The target was the viral cathepsin of Spodoptera exigua nuclear polyhedrosis virus, a papain-like cysteine protease, and the sequence used may cover just one domain. The site was the active-site cleft and its rims, which consist mostly of loops and mix hydrophobic patches, exposed backbone and acidic side chains.

Target sequence: PVSFDWRSMNKITSVKDQGMCGACWRFASLGALESQYAIKYDRLIDLSEQQLVDCDFVDMGCDGGLIHTAYEQIMKMGGVEQEFDYSYKAERQPCALKPHKFATGVRNCYRYVILNEERLEDLLRYVGPIAIAVDAVDLTDYYGGIVSFCENNGLNHAVLLVGYGVENNVPYWIIKNSWGSDYGEDGYVRVRRGVNSCGMINELASSAQVV

The starting binder, a 126-residue nanobody: EVQLVESGGGLVQPGGSLRLSCAASGRSLRRFNMAWYRQAPGKGRELVAGIIFYGITKYADSVKGRFTISRDNAKNTLYLQMNSLRPEDTAVYYCAAVEVYYFFGSGLEEEDVDYWGQGTLVTVSS

Co-folded model of the target and the binder:
Amino acid sequence: PVSFDWRSMNKITSVKDQGMCGACWRFASLGALESQYAIKYDRLIDLSEQQLVDCDFVDMGCDGGLIHTAYEQIMKMGGVEQEFDYSYKAERQPCALKPHKFATGVRNCYRYVILNEERLEDLLRYVGPIAIAVDAVDLTDYYGGIVSFCENNGLNHAVLLVGYGVENNVPYWIIKNSWGSDYGEDGYVRVRRGVNSCGMINELASSAQVV
Amino acid sequence: EVQLVESGGGLVQPGGSLRLSCAASGRSLRRFNMAWYRQAPGKGRELVAGIIFYGITKYADSVKGRFTISRDNAKNTLYLQMNSLRPEDTAVYYCAAVEVYYFFGSGLEEEDVDYWGQGTLVTVSS
């Protein structure tokens, strides 16, 4: 299809705000898992980034981490709690894991090698939303429209790819950010498709199979 | 390579105001988390205020409500507006830049600072 958007199928949870905490990798990782949960069970739930910030001792809490290690740590913990059971505080706190409160978990995790953007369109449609790494510097001043130039001088942010389309003959990707709903287009950004905007296909595209 | 040059320091009476500027050259400040640190005589350097590359700010408890950090990416300049100054604010103030990169979250920790300015002295005295 010429356009596709997981939001129109009610498979994307609300936009979150990571604040001062450098936990974008957790928001991207759990965003993809939330969508997999919605695809499998037809129900939206918000999963706890704070659990990963506090209890993932392999990564650096609010100082960064990797998308795939988030999934591996959820498997090791045995599951992940919902946001309201383990609320986001935007700072690392002692691990307060409550296994009886796990809402879901990770059965498998997947890392993808993206050969070209047409393959990424197929992957998005057949798998679901994909957590991706980008150079977000050109995205910080974004207020709306399609970003026509976003270069890669170092992948420094993780976001969730949720759709694509065409507007006035300009193809674009639809990306869910974690900088609050006032950012961009209700918390989303559209980047030009077909030109490897922000380095989005370079590496680290990931998703997970929900339990 | 980034060079950071602070200005705007000086002598001011308690209750007064100063505005510090940090002009950057070489590279765009858009690529950095930026901070103001200060060092009083005989003490270690401490974080005063920071602004991460996507706009969120942080302040030391001792300056909250009195100091405001901001930046102008078009002028490639970082600012610190200091109001209601107190004698304990006396220090050399340093501009600091932390490069944003993938493998580690870019914080505002002193050990992660990639570029420092030369410092500008602020003296709050009757």

All structures and outcomes described here were computed by a model, and none was measured in an experiment. Numbering runs sequentially along each chain rather than following an antibody scheme, and residues belong to the binder unless marked as the target's.

In the starting model, R30 and R31 of CDR1 formed salt bridges with target D138 and D135, respectively. In CDR2, I52, I56 and K58 gathered around target M20, F53 rested on target A136 and T140, and Y54 lay against target Q18 and W179. From CDR3, V100 met target N156, and Y102 reached target W25, L66 and L155. Each step applied mutations chosen by a script to the parent sequence, meaning the best design up to that point.

## Step 1: F104G

F104G, in CDR3, came out ahead in the prediction and was carried forward. The phenylalanine had only grazed target D63 and G64, whereas the glycine made a main-chain hydrogen bond with target N156. Shedding a bulky, little-used ring probably let the loop settle closer into the cleft.

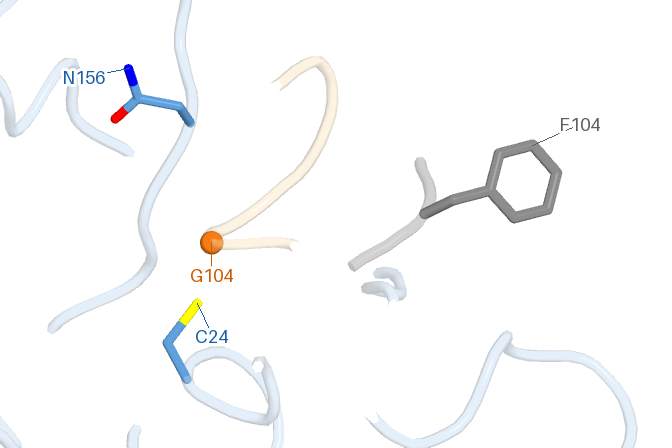
F104G near target C24 and N156, with the old binder laid onto the new pose, the old side chain gray, the new residue orange and target residues blue. The close-ups each come from a single predicted structure, whose polar contacts are dashed; the text goes by what most predictions agree on, which may be fewer bonds.

## Step 2: R30Y+Y54N

R30Y+Y54N, spanning CDR1 and CDR2, was expected to be a far weaker binder and was dropped. R30 had paired with target D138 and hydrogen-bonded to the backbone of target V137. Y54 had leaned on target W179 and hydrogen-bonded to target Q18 and G19. The variant could not be placed reliably, so the lost charge and the lost ring both remained suspects.

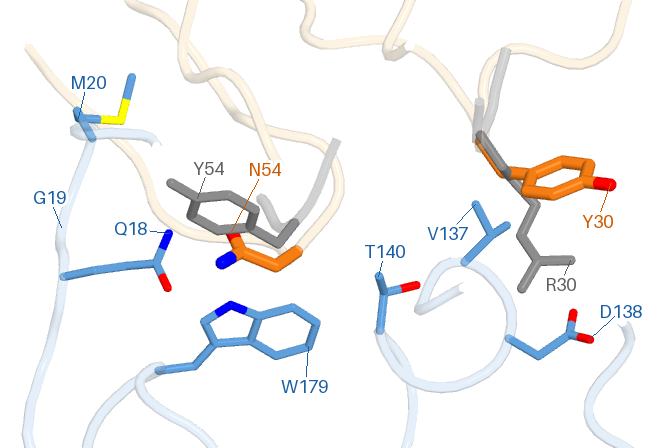
Y54N and R30Y with target Q18, G19, V137, D138 and W179.

## Step 3: F53Y+G104K+G105P

F53Y+G104K+G105P fell far behind in the prediction. In the parent sequence, F53 touched target T140, G104 bonded to target N156, and G105 skimmed the target around G22 and D63. No trustworthy pose emerged for the variant. Replacing adjacent glycines may have restricted CDR3, but the mutations could not be judged separately.

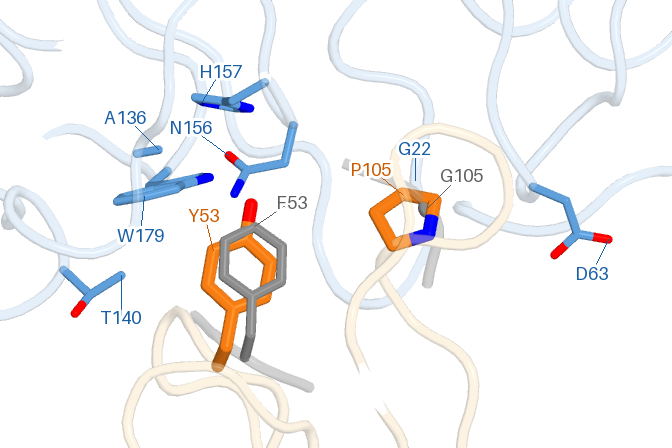
F53Y and G105P with target G22, D63, A136, T140 and W179.

## Step 4: F103I

F103I, in CDR3, came out about level in the prediction and was not kept. The ring had contacted target W25, G65, L66 and A133. Isoleucine sat against target A133, N156, H157 and A158 and made a backbone hydrogen bond to target G65. The cleft seemed to accept either hydrophobic arrangement.

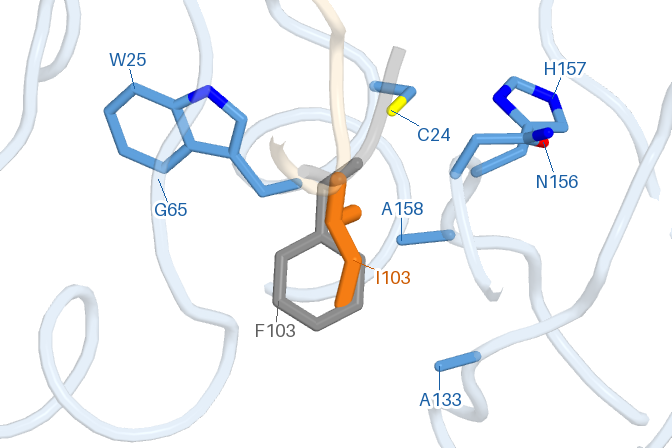
F103I among target W25, G65, A133, N156, H157 and A158.

## Step 5: I52L+I56P

The CDR2 pair I52L+I56P was expected to be a far stronger binder and became the parent sequence. The contacts did not explain why: position 52 still touched target M20, and position 56 still touched target G19 and M20. Proline may have stiffened the loop, or leucine may have fitted the methionine better, but neither was tested alone.

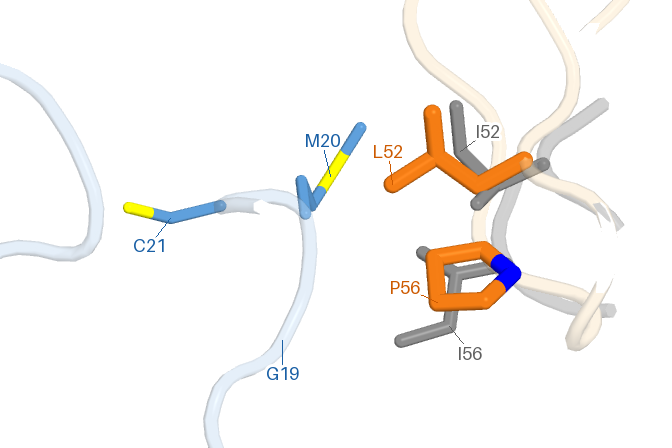
I56P and I52L beside target G19, M20 and C21.

## Step 6: Y102L

With Y102L, predicted binding was essentially unchanged, and the parent sequence stood. The CDR3 tyrosine had spread across target W25, G65, L66, N156 and L204. Leucine kept the backbone hydrogen bond to target G65, added one to target L155 and touched target H157. Neighboring F103 picked up target D59, M60 and G65, perhaps compensating for the smaller side chain.

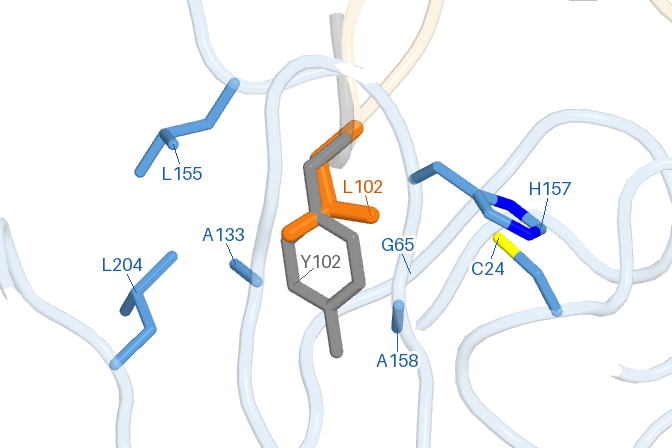
Y102L with target G65, L155, H157 and L204.

## Step 7: G105P

G105P on its own finished about even in the prediction and was set aside. Glycine and proline both merely brushed target D63. S106 gained a hydrogen bond to the backbone of target G22, while R31 lost its links to target E151 and N153. CDR3 evidently tolerated proline here, suggesting that it was not the sole problem in step 3.

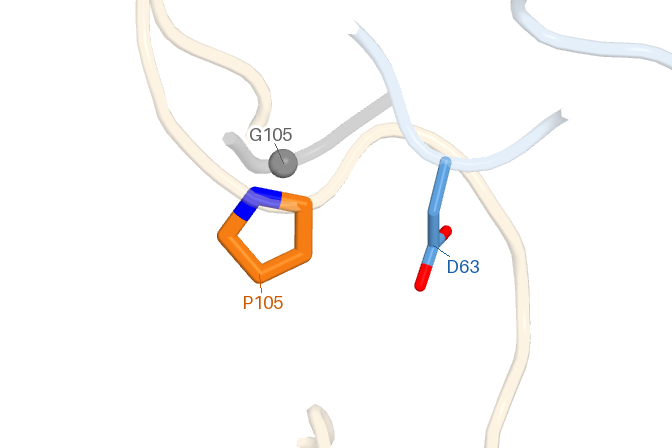
G105P next to target D63.

## Step 8: P56A

P56A came out behind in the prediction, so proline stayed. Alanine still contacted target G19 and M20, although over in CDR1, R31 let go of target E151 and N153. With the local partners unchanged, proline's value plausibly lay in shaping CDR2 or in the extra surface of its ring.

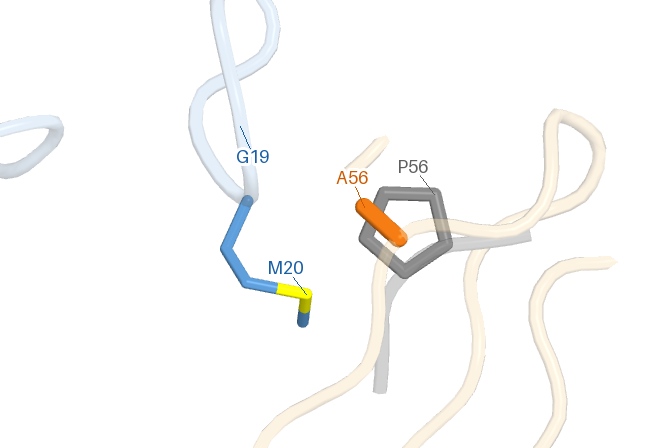
P56A beside target G19 and M20.

## Step 9: L52N

A weaker binder was expected from L52N, and leucine was retained. Asparagine stayed against target M20 and even added a hydrogen bond to its backbone, while R31 again lost target E151 and N153. A polar amide has to give up water when buried, and beside a greasy methionine the new bond may not have repaid that cost.

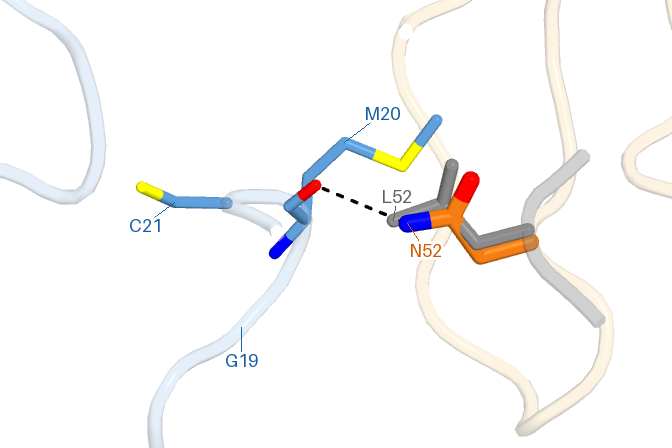
L52N with target G19, M20 and C21.

## Step 10: Y101S+Y102L+G105P

Y101S+Y102L+G105P, all in CDR3, moved ahead in the prediction and became the parent sequence. Position 101 remained on the fringe of target L155 and N156, as did position 105 at target D63. L102 exchanged the tyrosine's broad contacts for packing and a backbone hydrogen bond with target L155. Y102L and G105P had each been neutral on the same background, so the gain came from Y101S or from the combination.

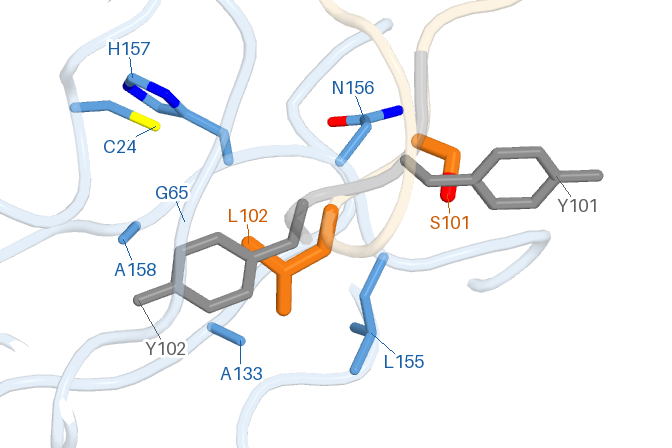
Y102L and Y101S with target G65, A133, L155, N156 and H157.

## Step 11: D112N

D112N, late in CDR3, was expected to be a stronger binder and was adopted. The aspartate had held a negative charge close to target D63, which is also negative. Asparagine, similar in size but neutral, hardly touched that residue, so relief of repulsion was the likely benefit. F103 also gained contact with target L155, and P105 with target M60.

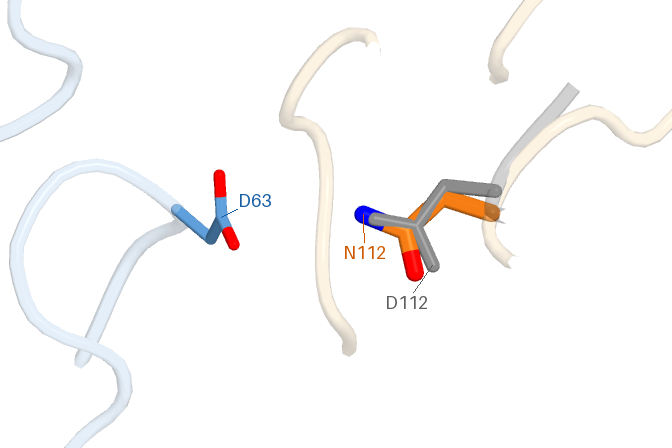
D112N near target D63.

## Step 12: F53S+F103M+N112R

The prediction put F53S+F103M+N112R far behind the parent sequence. Serine lost the ring's contacts with target A136 and W179 and scarcely reached target T140. Methionine kept target L66 but gave up target L155 and L204. R112 did form a salt bridge with target D63, yet the lost hydrophobic packing probably outweighed it. Whether arginine alone would have helped stayed unknown.

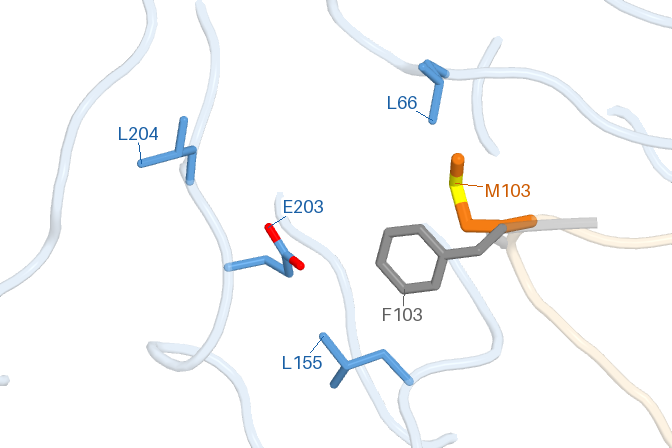
F103M with target L66, L155, E203 and L204.

## Step 13: L102I

L102I made no real difference to predicted binding, and leucine stayed. Both isomers touched target L155 and hydrogen-bonded to its backbone. The remaining contacts shifted from target A133, N156 and H157 to target W25, L66 and L204, while F103 lost target L66 and L155. The neighbors appeared to be redistributing the same hydrophobic surface.

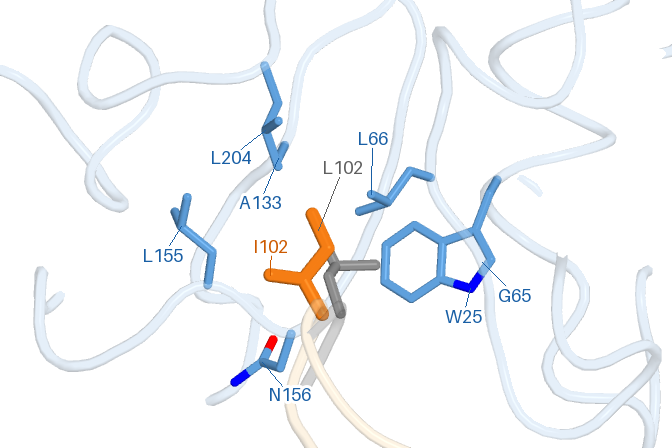
L102I among target W25, L66, A133, L155 and L204.

## Step 14: F53Q

F53Q, in CDR2, was expected to be a weaker binder and was discarded. Phenylalanine had covered target A136, T140 and W179, of which glutamine held only T140. R31 and V100 also lost contact with target N153 and N156, respectively. This single mutation suggested that the patch preferred a nonpolar ring to a polar side chain, consistent with step 12.

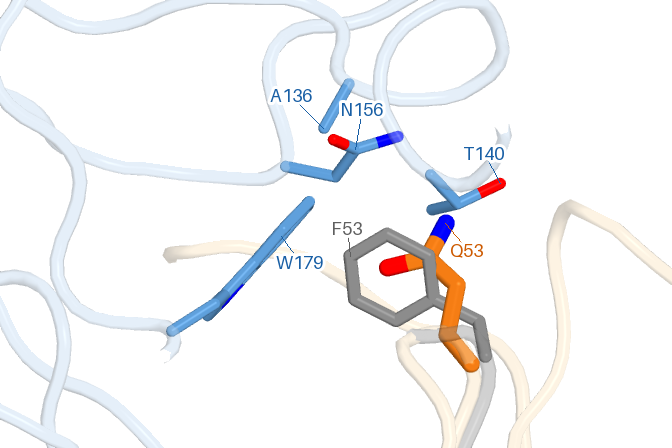
F53Q with target A136, T140, N156 and W179.

## Step 15: L52S+P105Y

L52S+P105Y landed behind the parent sequence in the prediction. Serine still touched target M20, and tyrosine added target D63 to the proline's contact with target M60. Elsewhere, F53 lost target W179, L102 lost target A133, and F103 lost target L155. A polar residue at 52 echoed step 9, although removing the proline could also have contributed.

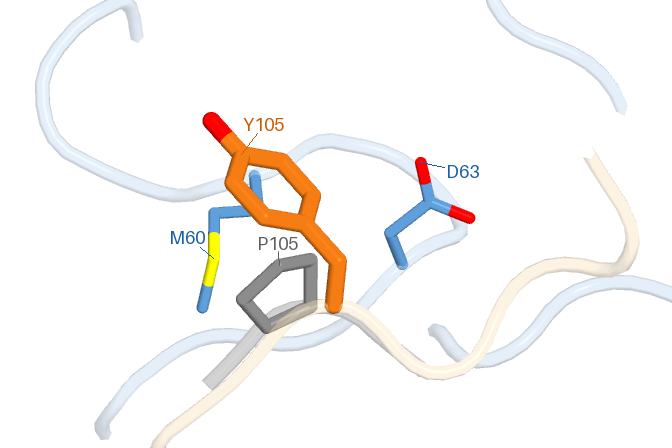
P105Y beside target M60 and D63.

## Step 16: G107Y

A far weaker binder was expected from G107Y, in CDR3, so glycine remained. Its backbone had hydrogen-bonded to target D63, whereas tyrosine lost that bond and lay against target G22. Distant contacts went too, including F53 with target W179 and R31 with target E151. The loop may have needed glycine's small size or backbone freedom to sit along this rim.

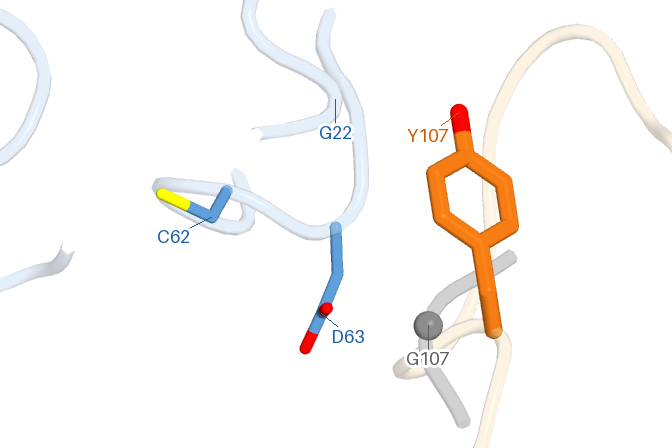
G107Y with target G22, C62 and D63.

## Step 17: L52Y+G104I

L52Y+G104I came out behind in the prediction and was not carried forward. Tyrosine kept contact with target M20 and hydrogen-bonded to its backbone, but K58 lost its hold on that methionine. G104 by now only skirted target M60 and D63, and isoleucine found no consistent partner, while P105 slipped off target M60. Added bulk at either position might have displaced a neighbor.

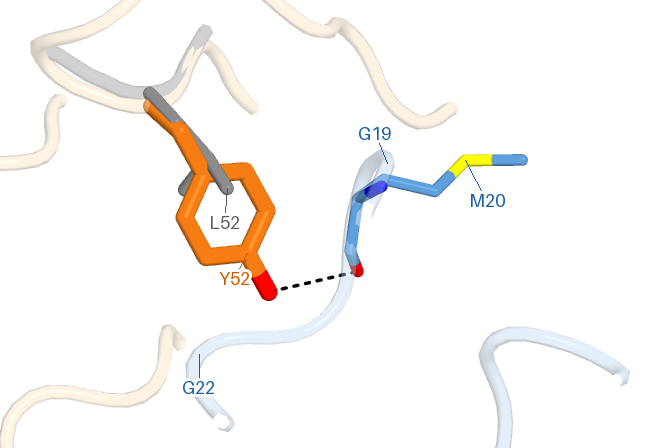
L52Y with target G19, M20 and G22.

## Step 18: V100A

V100A, in CDR3, roughly tied in the prediction, leaving the parent sequence in place. Valine had rested against target N156, which alanine hardly reached. L102 and F103 traded some contacts for others, and F53 lost target W179. The valine's packing therefore seemed dispensable.

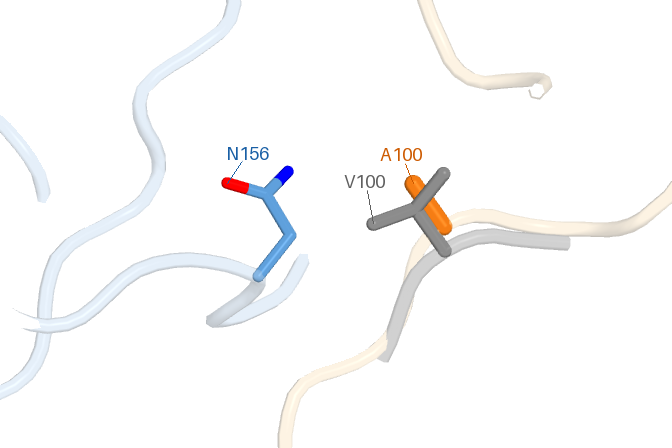
V100A next to target N156.

## The resulting design

The best design was the one made in step 11, carrying I52L+I56P+Y101S+Y102L+F104G+G105P+D112N. It was expected to be a far stronger binder than the starting nanobody, and its interface was modelled with confidence.

Final sequence: EVQLVESGGGLVQPGGSLRLSCAASGRSLRRFNMAWYRQAPGKGRELVAGILFYGPTKYADSVKGRFTISRDNAKNTLYLQMNSLRPEDTAVYYCAAVEVSLFGPSGLEEENVDYWGQGTLVTVSS

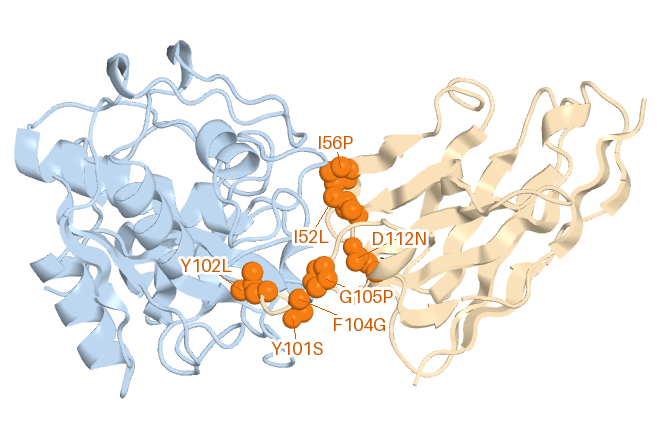
The whole final complex, with the target pale blue, the binder pale orange and the side chains that differ from the start as orange spheres.

## What this target wanted from a binder

The predictions favored a nonpolar CDR2 surface around target M20. L52 and P56 together gave the largest gain, and every later variant that replaced either fell behind, even when it added a hydrogen bond. Alongside them, phenylalanine was preferred at 53, against target A136, T140 and W179. Y54 supplied a ring and hydrogen bonds near target Q18, while R30 and R31 matched acidic target D138, D135 and E151, though none of these three was mutated alone.

In the cleft, the predictions favored hydrophobic residues at 102 and 103, facing target L66, A133, L155 and L204, with some latitude in shape. Along the rim they favored glycine at 104 and 107, accepted proline at 105, and preferred neutral asparagine to aspartate at 112.

The things to avoid were a negative charge near target D63, bulk at 104 or 107, and polar replacements at 52 or 53. An extra hydrogen bond or salt bridge was not enough to improve predicted binding when the packing around it suffered.